# Side-chain swaps in a nanobody designed against UPF0147 protein PYRAB16980

The target was UPF0147 protein PYRAB16980, modelled with this sequence: MSDVEERINQIIQVLREQVVQDTAVPRNIRRAAEQAIEALMNKEKEPAVRAADAIAILEEISEDPNMPLHTRTIIWEVLGALEQIK

The starting binder was a nanobody (VHH) of 123 residues: QLQLQESGPGLVKPSETLSLTCTVSGGSISSRVYYWGWIRQPPGKGLEWIGHIIVGKGPSYNPSLENRVTISVDTSKNQFSLKLSSVTAADTAVYYCARGLVLNIEDGHFGVRGQGTLVTVSS

Folding the sequences together gives this model.
Amino acid sequence: MSDVEERINQIIQVLREQVVQDTAVPRNIRRAAEQAIEALMNKEKEPAVRAADAIAILEEISEDPNMPLHTRTIIWEVLGALEQIK
Amino acid sequence: QLQLQESGPGLVKPSETLSLTCTVSGGSISSRVYYWGWIRQPPGKGLEWIGHIIVGKGPSYNPSLENRVTISVDTSKNQFSLKLSSVTAADTAVYYCARGLVLNIEDGHFGVRGQGTLVTVSS
Repeated sequence: MSDVEERINQIIQVLREQVVQDTAVPRNIRRAAEQAIEALMNKEKEPAVRAADAIAILEEISEDPNMPLHTRTIIWEVLGALEQIK
Repeated sequence: QLQLQESGPGLVKPSETLSLTCTVSGGSISSRVYYWGWIRQPPGKGLEWIGHIIVGKGPSYNPSLENRVTISVDTSKNQFSLKLSSVTAADTAVYYCARGLVLNIEDGHFGVRGQGTLVTVSS
């Protein structure tokens, strides 16, 4: 597995475990994480494009006041990691 | 409300094994996205990374300590542990258990840390 693909897989696992699977997280936020995962899994695009698509999806919910504090921290860490993918 | 709590003897004799346990509450130790580690701070000095473990992938240790250190996990008790063998006065320190997100593993960053426990190595 390439270094960049390993990094994307780590991001996917964080989103899956800490957002999608956490039923305390509001559904709109869990759905955004699912969509971001789908964008990241699309190997027909280059990694930077996959990351940019995921960023756009996650930024739409990043200011949601209903987001739990722990989830907000996770989303910020994920956005930071995505921004480093070129 | 994740909490990490260190436990173990505060006094260890030279040449013996230092043994500490970290109890995790408010979250599961069985995670693919977190690493669990030990750091220490000798009196008057900075923080020193001892090592960490990802459940299912095994431990990584500070090369300066790797011959003496074992980090292990007991998932049934939601705990992980540190054993440091053949201790000397240089091992006197405040010991912390900690959790980090795997996205930050290369930076060695731990986002959550226990209160710390002083272990003194003395006759």

All structures and binding outcomes below were computed, not measured. Residues are numbered sequentially along each chain, not by an antibody scheme.

The site was a helical surface on which the target's nonpolar Ile11, Val14, Ile74, Val78 and Ala81 lay alongside its polar Arg7, Gln10, Gln13, Glu17, Gln18 and Glu77. Binder CDR1, from Ser31 to Tyr34, met the region around Glu17 and Gln18, while Leu101 and Leu103 of CDR3 covered the nonpolar patch. Each round was compared with the best design so far, called the reference, and swaps were carried forward only if they improved on it.

## Round 1: V33I

Binder Val33, in CDR1, rested against target Gln13, Val14, Glu17 and Gln18. The predicted consequence of V33I was greatly weakened binding. No reliable pose emerged. Isoleucine adds only one carbon, which suggests that the position had little spare room.

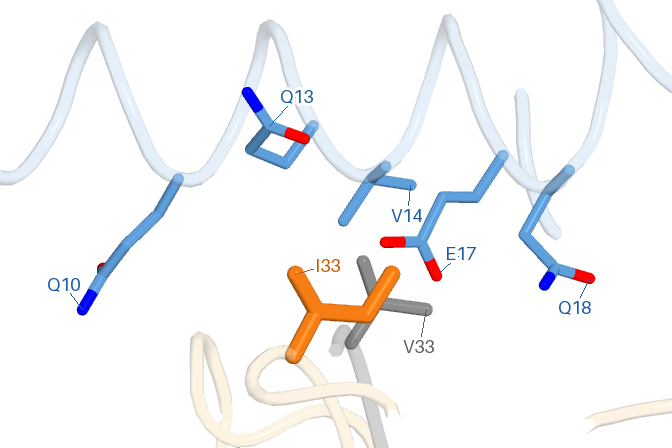
V33I near target Gln13, Val14, Glu17 and Gln18, with the old side chain gray, the new one orange and target residues blue. These views use one predicted model apiece and draw its polar contacts as dashes; only those that persist from model to model count as bonds in the text.

## Round 2: R32K/V33L

Lysine replaced binder Arg32, whose backbone hydrogen-bonded to target Glu17, and leucine replaced Val33 beside it. The variant was predicted to bind far worse, and its placement was uncertain. Leucine may have crowded the helix, although the two swaps were not separated.

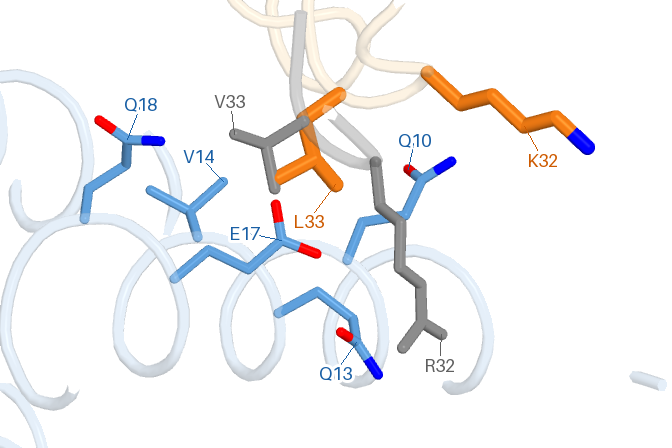
R32K/V33L with target Gln13, Val14, Glu17 and Gln18.

## Round 3: V33I/L101F

V33I was paired with phenylalanine in place of CDR3 Leu101, which lay against target Val14, Ile74 and Glu77. Modelling placed the pair far below the reference, without a dependable pose. V33I alone had been very damaging, so little could be learned about phenylalanine.

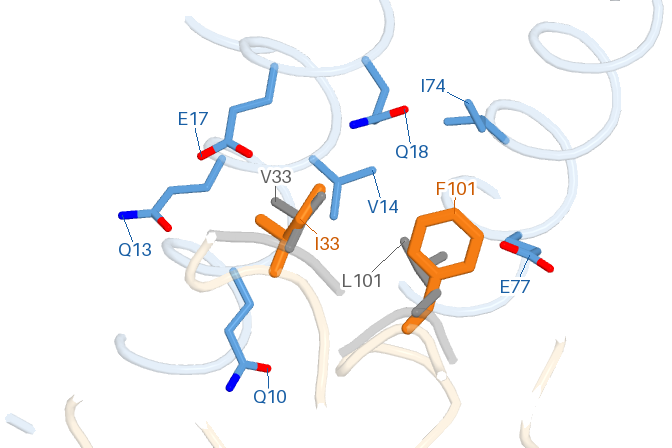
V33I/L101F with target Val14, Glu17, Gln18, Ile74 and Glu77.

## Round 4: V33R/Y34S

Binder Val33 became arginine, and Tyr34, which packed against target Gln18 and hydrogen-bonded to it, became serine. Affinity was expected to fall sharply. The complex could not be modelled with confidence; added bulk, loss of the ring, or both could have been responsible.

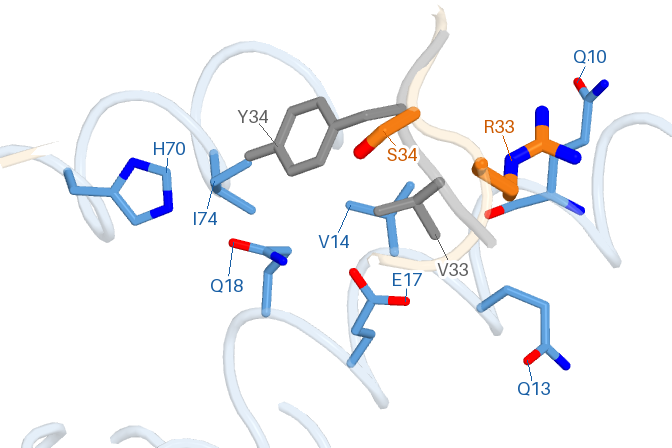
V33R/Y34S laid onto the reference pose, with target Val14, Glu17, Gln18 and Ile74.

## Round 5: Y34H

Histidine replaced binder Tyr34, the aromatic partner of target Gln18. The computed result was weaker binding, with no trustworthy pose. The smaller, more polar ring may have reproduced neither the reach nor the packing of tyrosine.

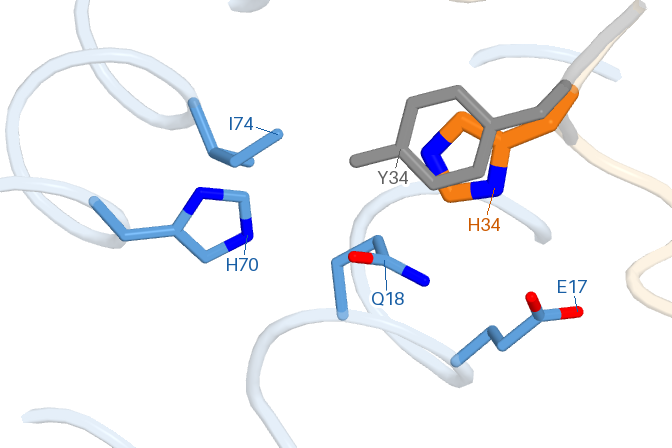
Y34H with target Glu17, Gln18, His70 and Ile74.

## Round 6: V33L/L101F

These swaps enlarged binder Val33 and Leu101, both of which touched target Val14. The nanobody was predicted to bind much worse and had no well-defined position. Crowding at residue 33 was again plausible, but neither swap was isolated.

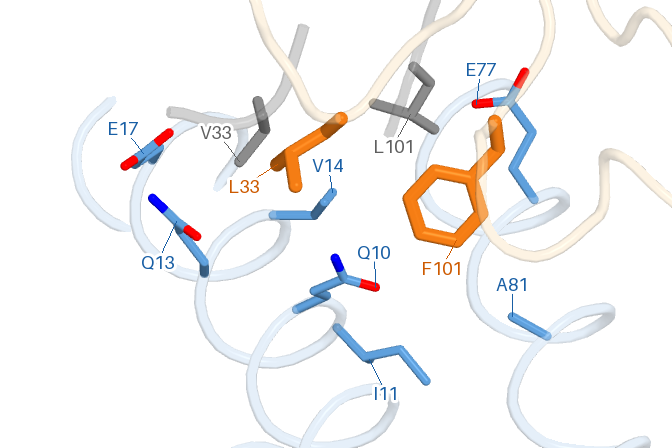
V33L/L101F with target Gln13, Val14, Glu17 and Glu77.

## Round 7: Y34F

Y34F removed the hydroxyl from binder Tyr34, a hydrogen-bond partner of target Gln18. The prediction put it below the reference. Phenylalanine packed against target Gln18 and Ile74 but made no hydrogen bond. Binder Arg32 also lost its backbone bond to Glu17, and Leu103 lost contact with target Val14 and Val78, so the hydroxyl may have helped seat both loops.

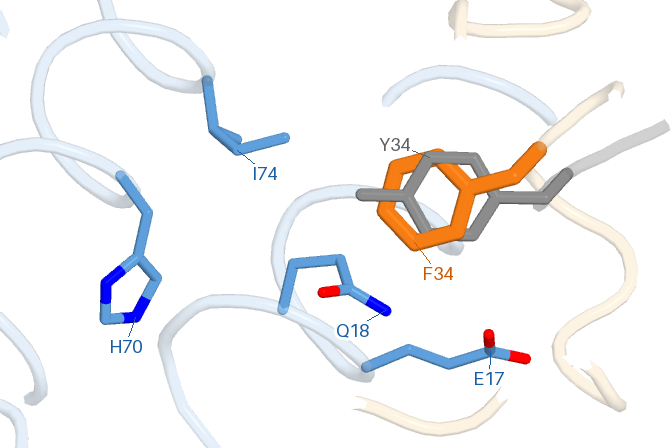
Y34F with target Glu17, Gln18, His70 and Ile74.

## Round 8: V33R

Arginine alone replaced binder Val33 against target Gln13, Val14, Glu17 and Gln18. A large drop in affinity was predicted, and no convincing pose was found. Any attraction to Glu17 apparently could not compensate for so long a side chain.

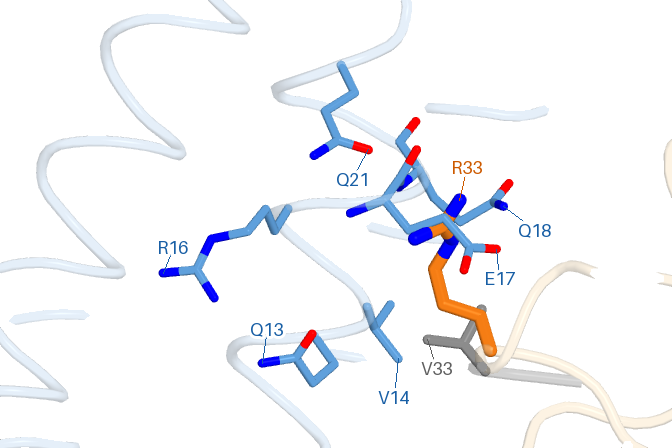
V33R laid onto the reference pose, with target Gln13, Val14, Glu17 and Gln18.

## Round 9: V33S

V33S put a small hydroxyl-bearing residue where binder Val33 had made only packing contacts with a largely polar stretch of helix. The modelled consequence was stronger binding, and this variant became the reference.

Ser33 hydrogen-bonded to target Glu17 and Gln18, added a backbone bond to Glu17 and still packed against Gln18. Binder Arg32 also gained packing against target Gln13. Serine probably suited the position because it both fitted the space and satisfied polar neighbours that valine could only touch.

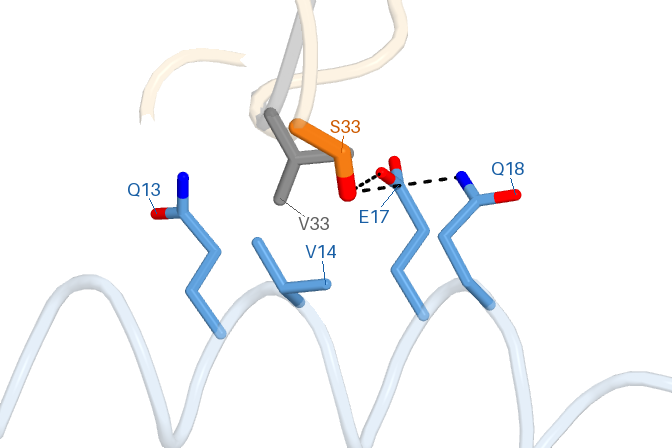
V33S with target Gln13, Val14, Glu17 and Gln18.

## Round 10: S31D

In the V33S background, aspartate replaced CDR1 Ser31, which hydrogen-bonded to target Glu17. This was predicted to make the nanobody bind far worse. No reliable pose remained, plausibly because a hydrogen-bond donor had given way to a negative charge facing another carboxylate.

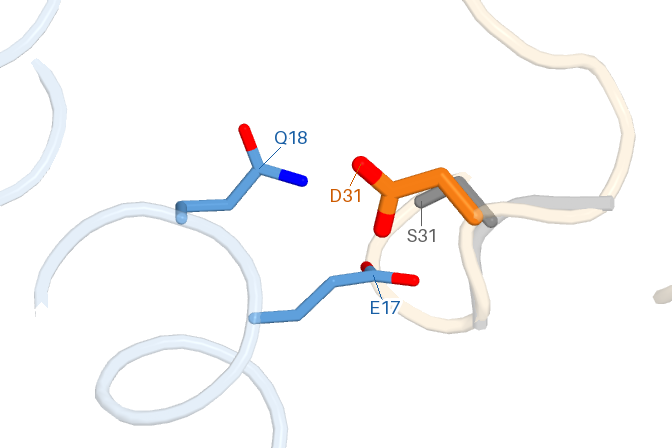
S31D laid onto the reference pose, with target Glu17 and Gln18.

## Round 11: S33R/L103F

Arginine replaced the hydrogen-bonding Ser33 of the binder, and phenylalanine replaced CDR3 Leu103, which touched target Arg7, Gln10, Ile11, Val14 and Val78. The calculation ranked the pair far below the reference and left the pose unresolved. Given round 8, arginine was a likely cause, and the effect of phenylalanine remained unknown.

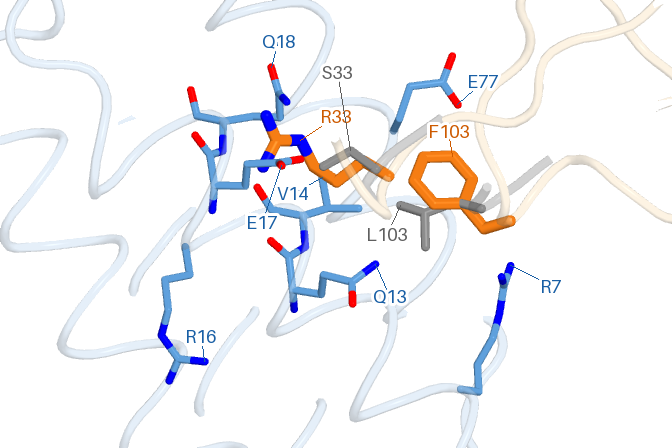
S33R/L103F laid onto the reference pose, with target Arg7, Val14, Glu17 and Gln18.

## Round 12: R32S/L103W

Binder Arg32, which bonded to target Gln13 and through its backbone to Glu17, became serine, while Leu103 on the nonpolar patch became tryptophan. Affinity was expected to decrease.

Trp103 covered the patch, including Ala81, but lacked leucine's backbone bond to target Arg7, and Ser32 only grazed target Gln10 and Gln13. The pose shifted: binder Ser31 and Ser33 exchanged their Glu17 bonds for bonds to Gln13 and the Gln10 backbone, respectively, and binder Gln1 met target His70. The bulky indole may have displaced CDR1, though R32S could have contributed.

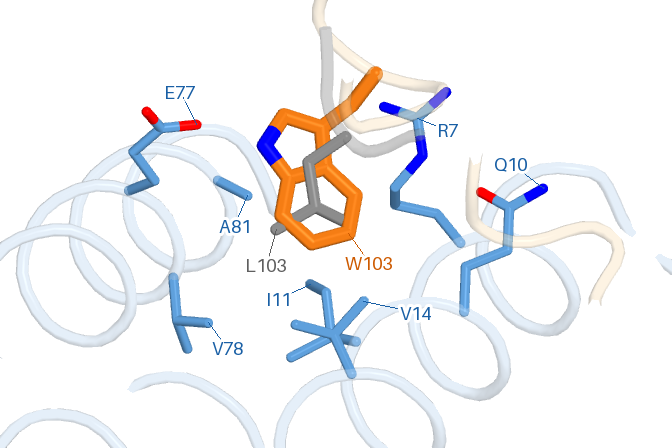
L103W with target Arg7, Ile11, Val14, Val78 and Ala81.

## Round 13: R32S/S33A

R32S was combined with alanine in place of binder Ser33, whose side chain bonded to target Glu17 and Gln18. Weakened binding was the predicted result. Both backbone bonds to Glu17 survived and Ser32 added a side-chain bond to it, but the arginine's contacts with Gln13 were gone. The alanine methyl merely packed against target Val14 and Gln18. Loss of the Ser33 hydroxyl was a likely, though not isolated, cause.

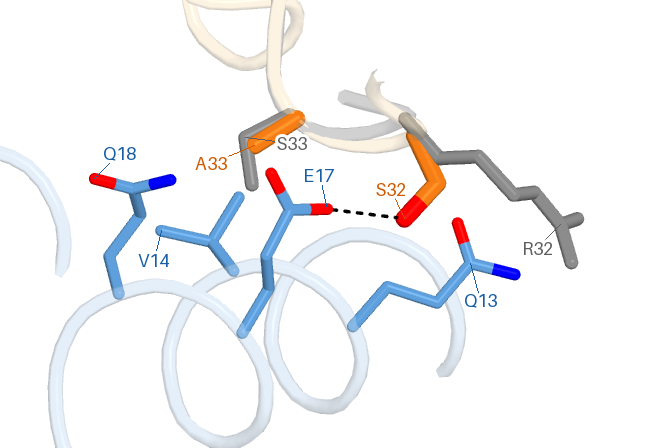
R32S/S33A with target Gln13, Val14, Glu17 and Gln18.

## Round 14: S31L/S33M

Leucine and methionine replaced binder Ser31 and Ser33, both hydrogen-bonded to target Glu17. The variant was modelled as binding much worse and could not be placed reliably. Larger nonpolar groups would probably crowd the carboxylate while depriving it of partners.

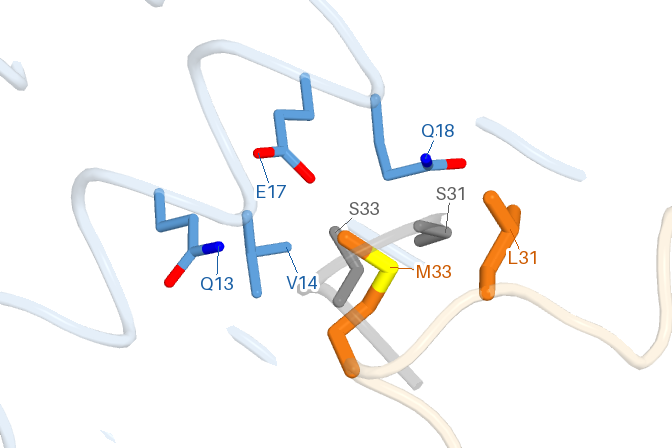
S31L/S33M with target Gln13, Val14, Glu17 and Gln18.

## Round 15: R32S/H109R

Serine again replaced binder Arg32 beside target Gln13, and arginine replaced CDR3 His109, which had no persistent target contact. The prediction placed this variant above the reference, and both swaps were carried forward with V33S.

Ser32 kept the backbone bond to Glu17, and Arg109 formed a salt bridge with target Glu77. The long, positive side chain probably supplied the gain by reaching an acid at the edge of the nonpolar patch, although neither swap was tested alone.

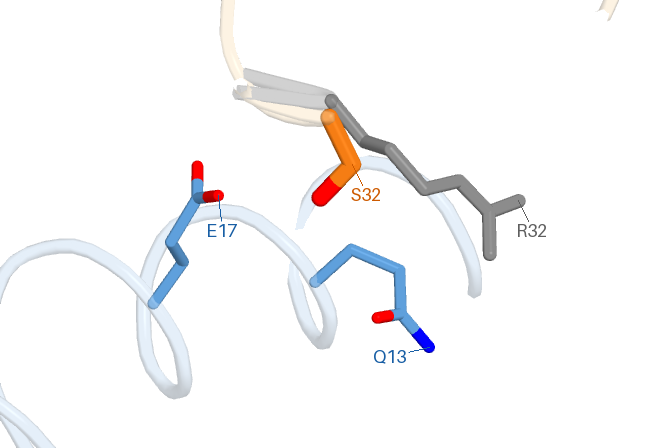
R32S with target Gln13 and Glu17.

## Round 16: S31R/L103I

Binder Ser31, bonded to target Glu17, became arginine, and Leu103 on the nonpolar patch became isoleucine. Affinity was expected to stay about the same, so the reference was retained.

Arg31 formed a salt bridge with Glu17 and bonded to its backbone. Ile103 kept leucine's packing and reached target Glu77 and Ala81, but lost the backbone bond to Arg7. Elsewhere, CDR1 gained contacts with target Val14 and Glu17 while losing packing against Gln18. These gains and losses may have cancelled.

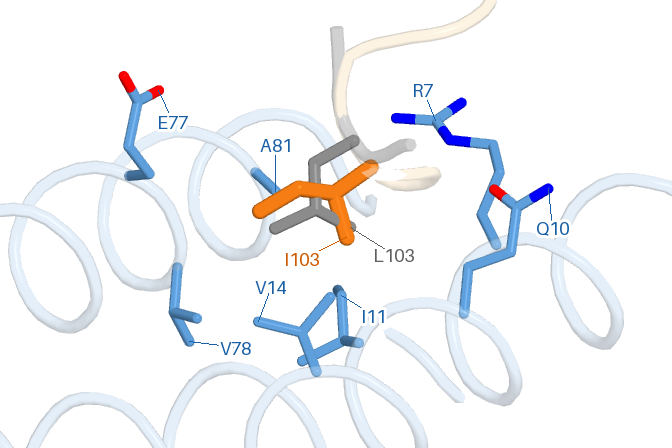
L103I with target Arg7, Ile11, Val14, Glu77, Val78 and Ala81.

## Round 17: S31N/L103Q

The same binder positions received amides: asparagine for Ser31 beside target Glu17, and glutamine for Leu103 over Ile11, Val14 and Val78. The computed effect was severely weakened binding, without a credible pose. Burying a polar amide on that patch would probably be costly, but asparagine may have shared the blame.

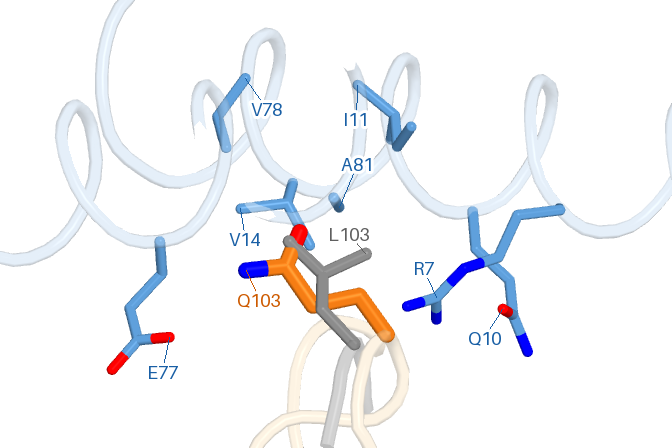
L103Q laid onto the reference pose, with target Ile11, Val14, Val78 and Ala81.

## Round 18: S33N/R109H

Asparagine replaced binder Ser33 at target Glu17 and Gln18, and Arg109, the partner of target Glu77, reverted to histidine. The nanobody was predicted to bind far worse, and its pose was uncertain. Histidine presumably forfeited the salt bridge, but earlier designs had docked with His109, so the larger residue at 33 was also suspect.

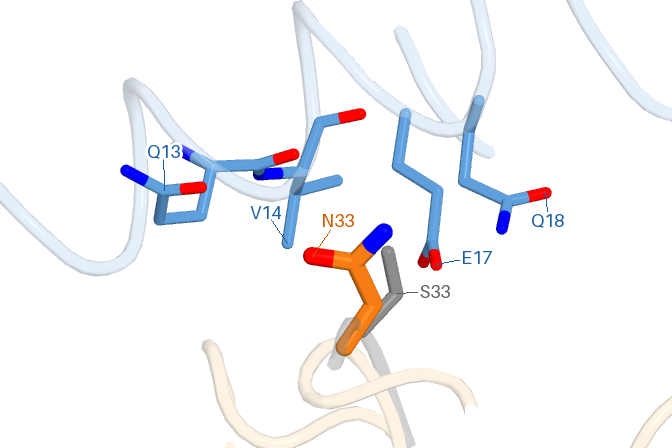
S33N laid onto the reference pose, with target Gln13, Val14, Glu17 and Gln18.

## Round 19: V102I/G111D

In CDR3, isoleucine replaced Val102, which only brushed target Arg7, Gln10 and Val14, and aspartate replaced Gly111, which had no lasting target contact. Modelling ranked the pair above the reference, and both were kept.

Ile102 packed against Gln10, and binder Asn104 gained a hydrogen bond to target Glu77. The longer side chain may have filled a small gap. Asp111 made no consistent contact, so the contacts did not explain any contribution from it.

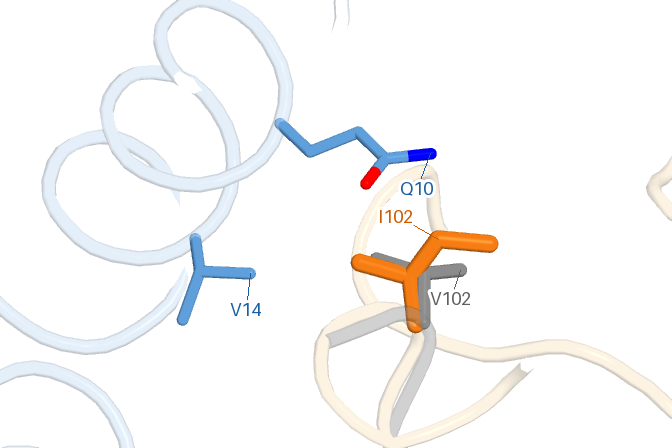
V102I with target Gln10 and Val14.

## The design carrying R32S/V33S/V102I/H109R/G111D

The best design overall came from round 19: QLQLQESGPGLVKPSETLSLTCTVSGGSISSSSYYWGWIRQPPGKGLEWIGHIIVGKGPSYNPSLENRVTISVDTSKNQFSLKLSSVTAADTAVYYCARGLILNIEDGRFDVRGQGTLVTVSS

It was predicted to bind far better than the starting nanobody. Its confidently modelled interface also included a salt bridge between CDR2 Lys57 and target Glu6.

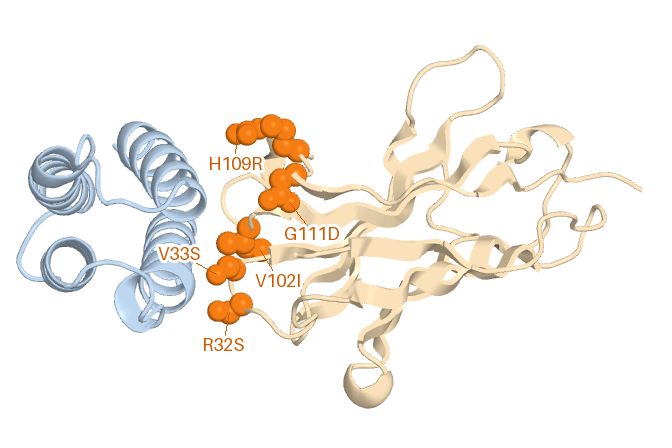
The final complex, with the target pale blue, the binder pale orange and side chains that differ from the start as orange spheres.

## What the target wants from a binder

Opposite target Glu17 and Gln18, the predictions favored small hydrogen-bonding residues in CDR1, most clearly Ser33. Serine also served at 31, where arginine was tolerated alongside L103I, and position 32 could contribute through its backbone. Tyrosine was preferred at 34 over histidine or phenylalanine, although only its packing against Gln18 persisted in the final model.

In CDR3, the predictions favored aliphatic residues at 101 to 103, covering target Gln10 and the nonpolar patch. They also favored partners for target Glu77, supplied by Arg109 and Asn104, although the evidence for these and for Ile102 came from paired swaps.

The changes to avoid were a residue larger than valine at 33 and an acid at 31. With less certainty, because they appeared only in pairs, the predictions also disfavored leucine at 31, alanine at 33, and tryptophan or glutamine at 103.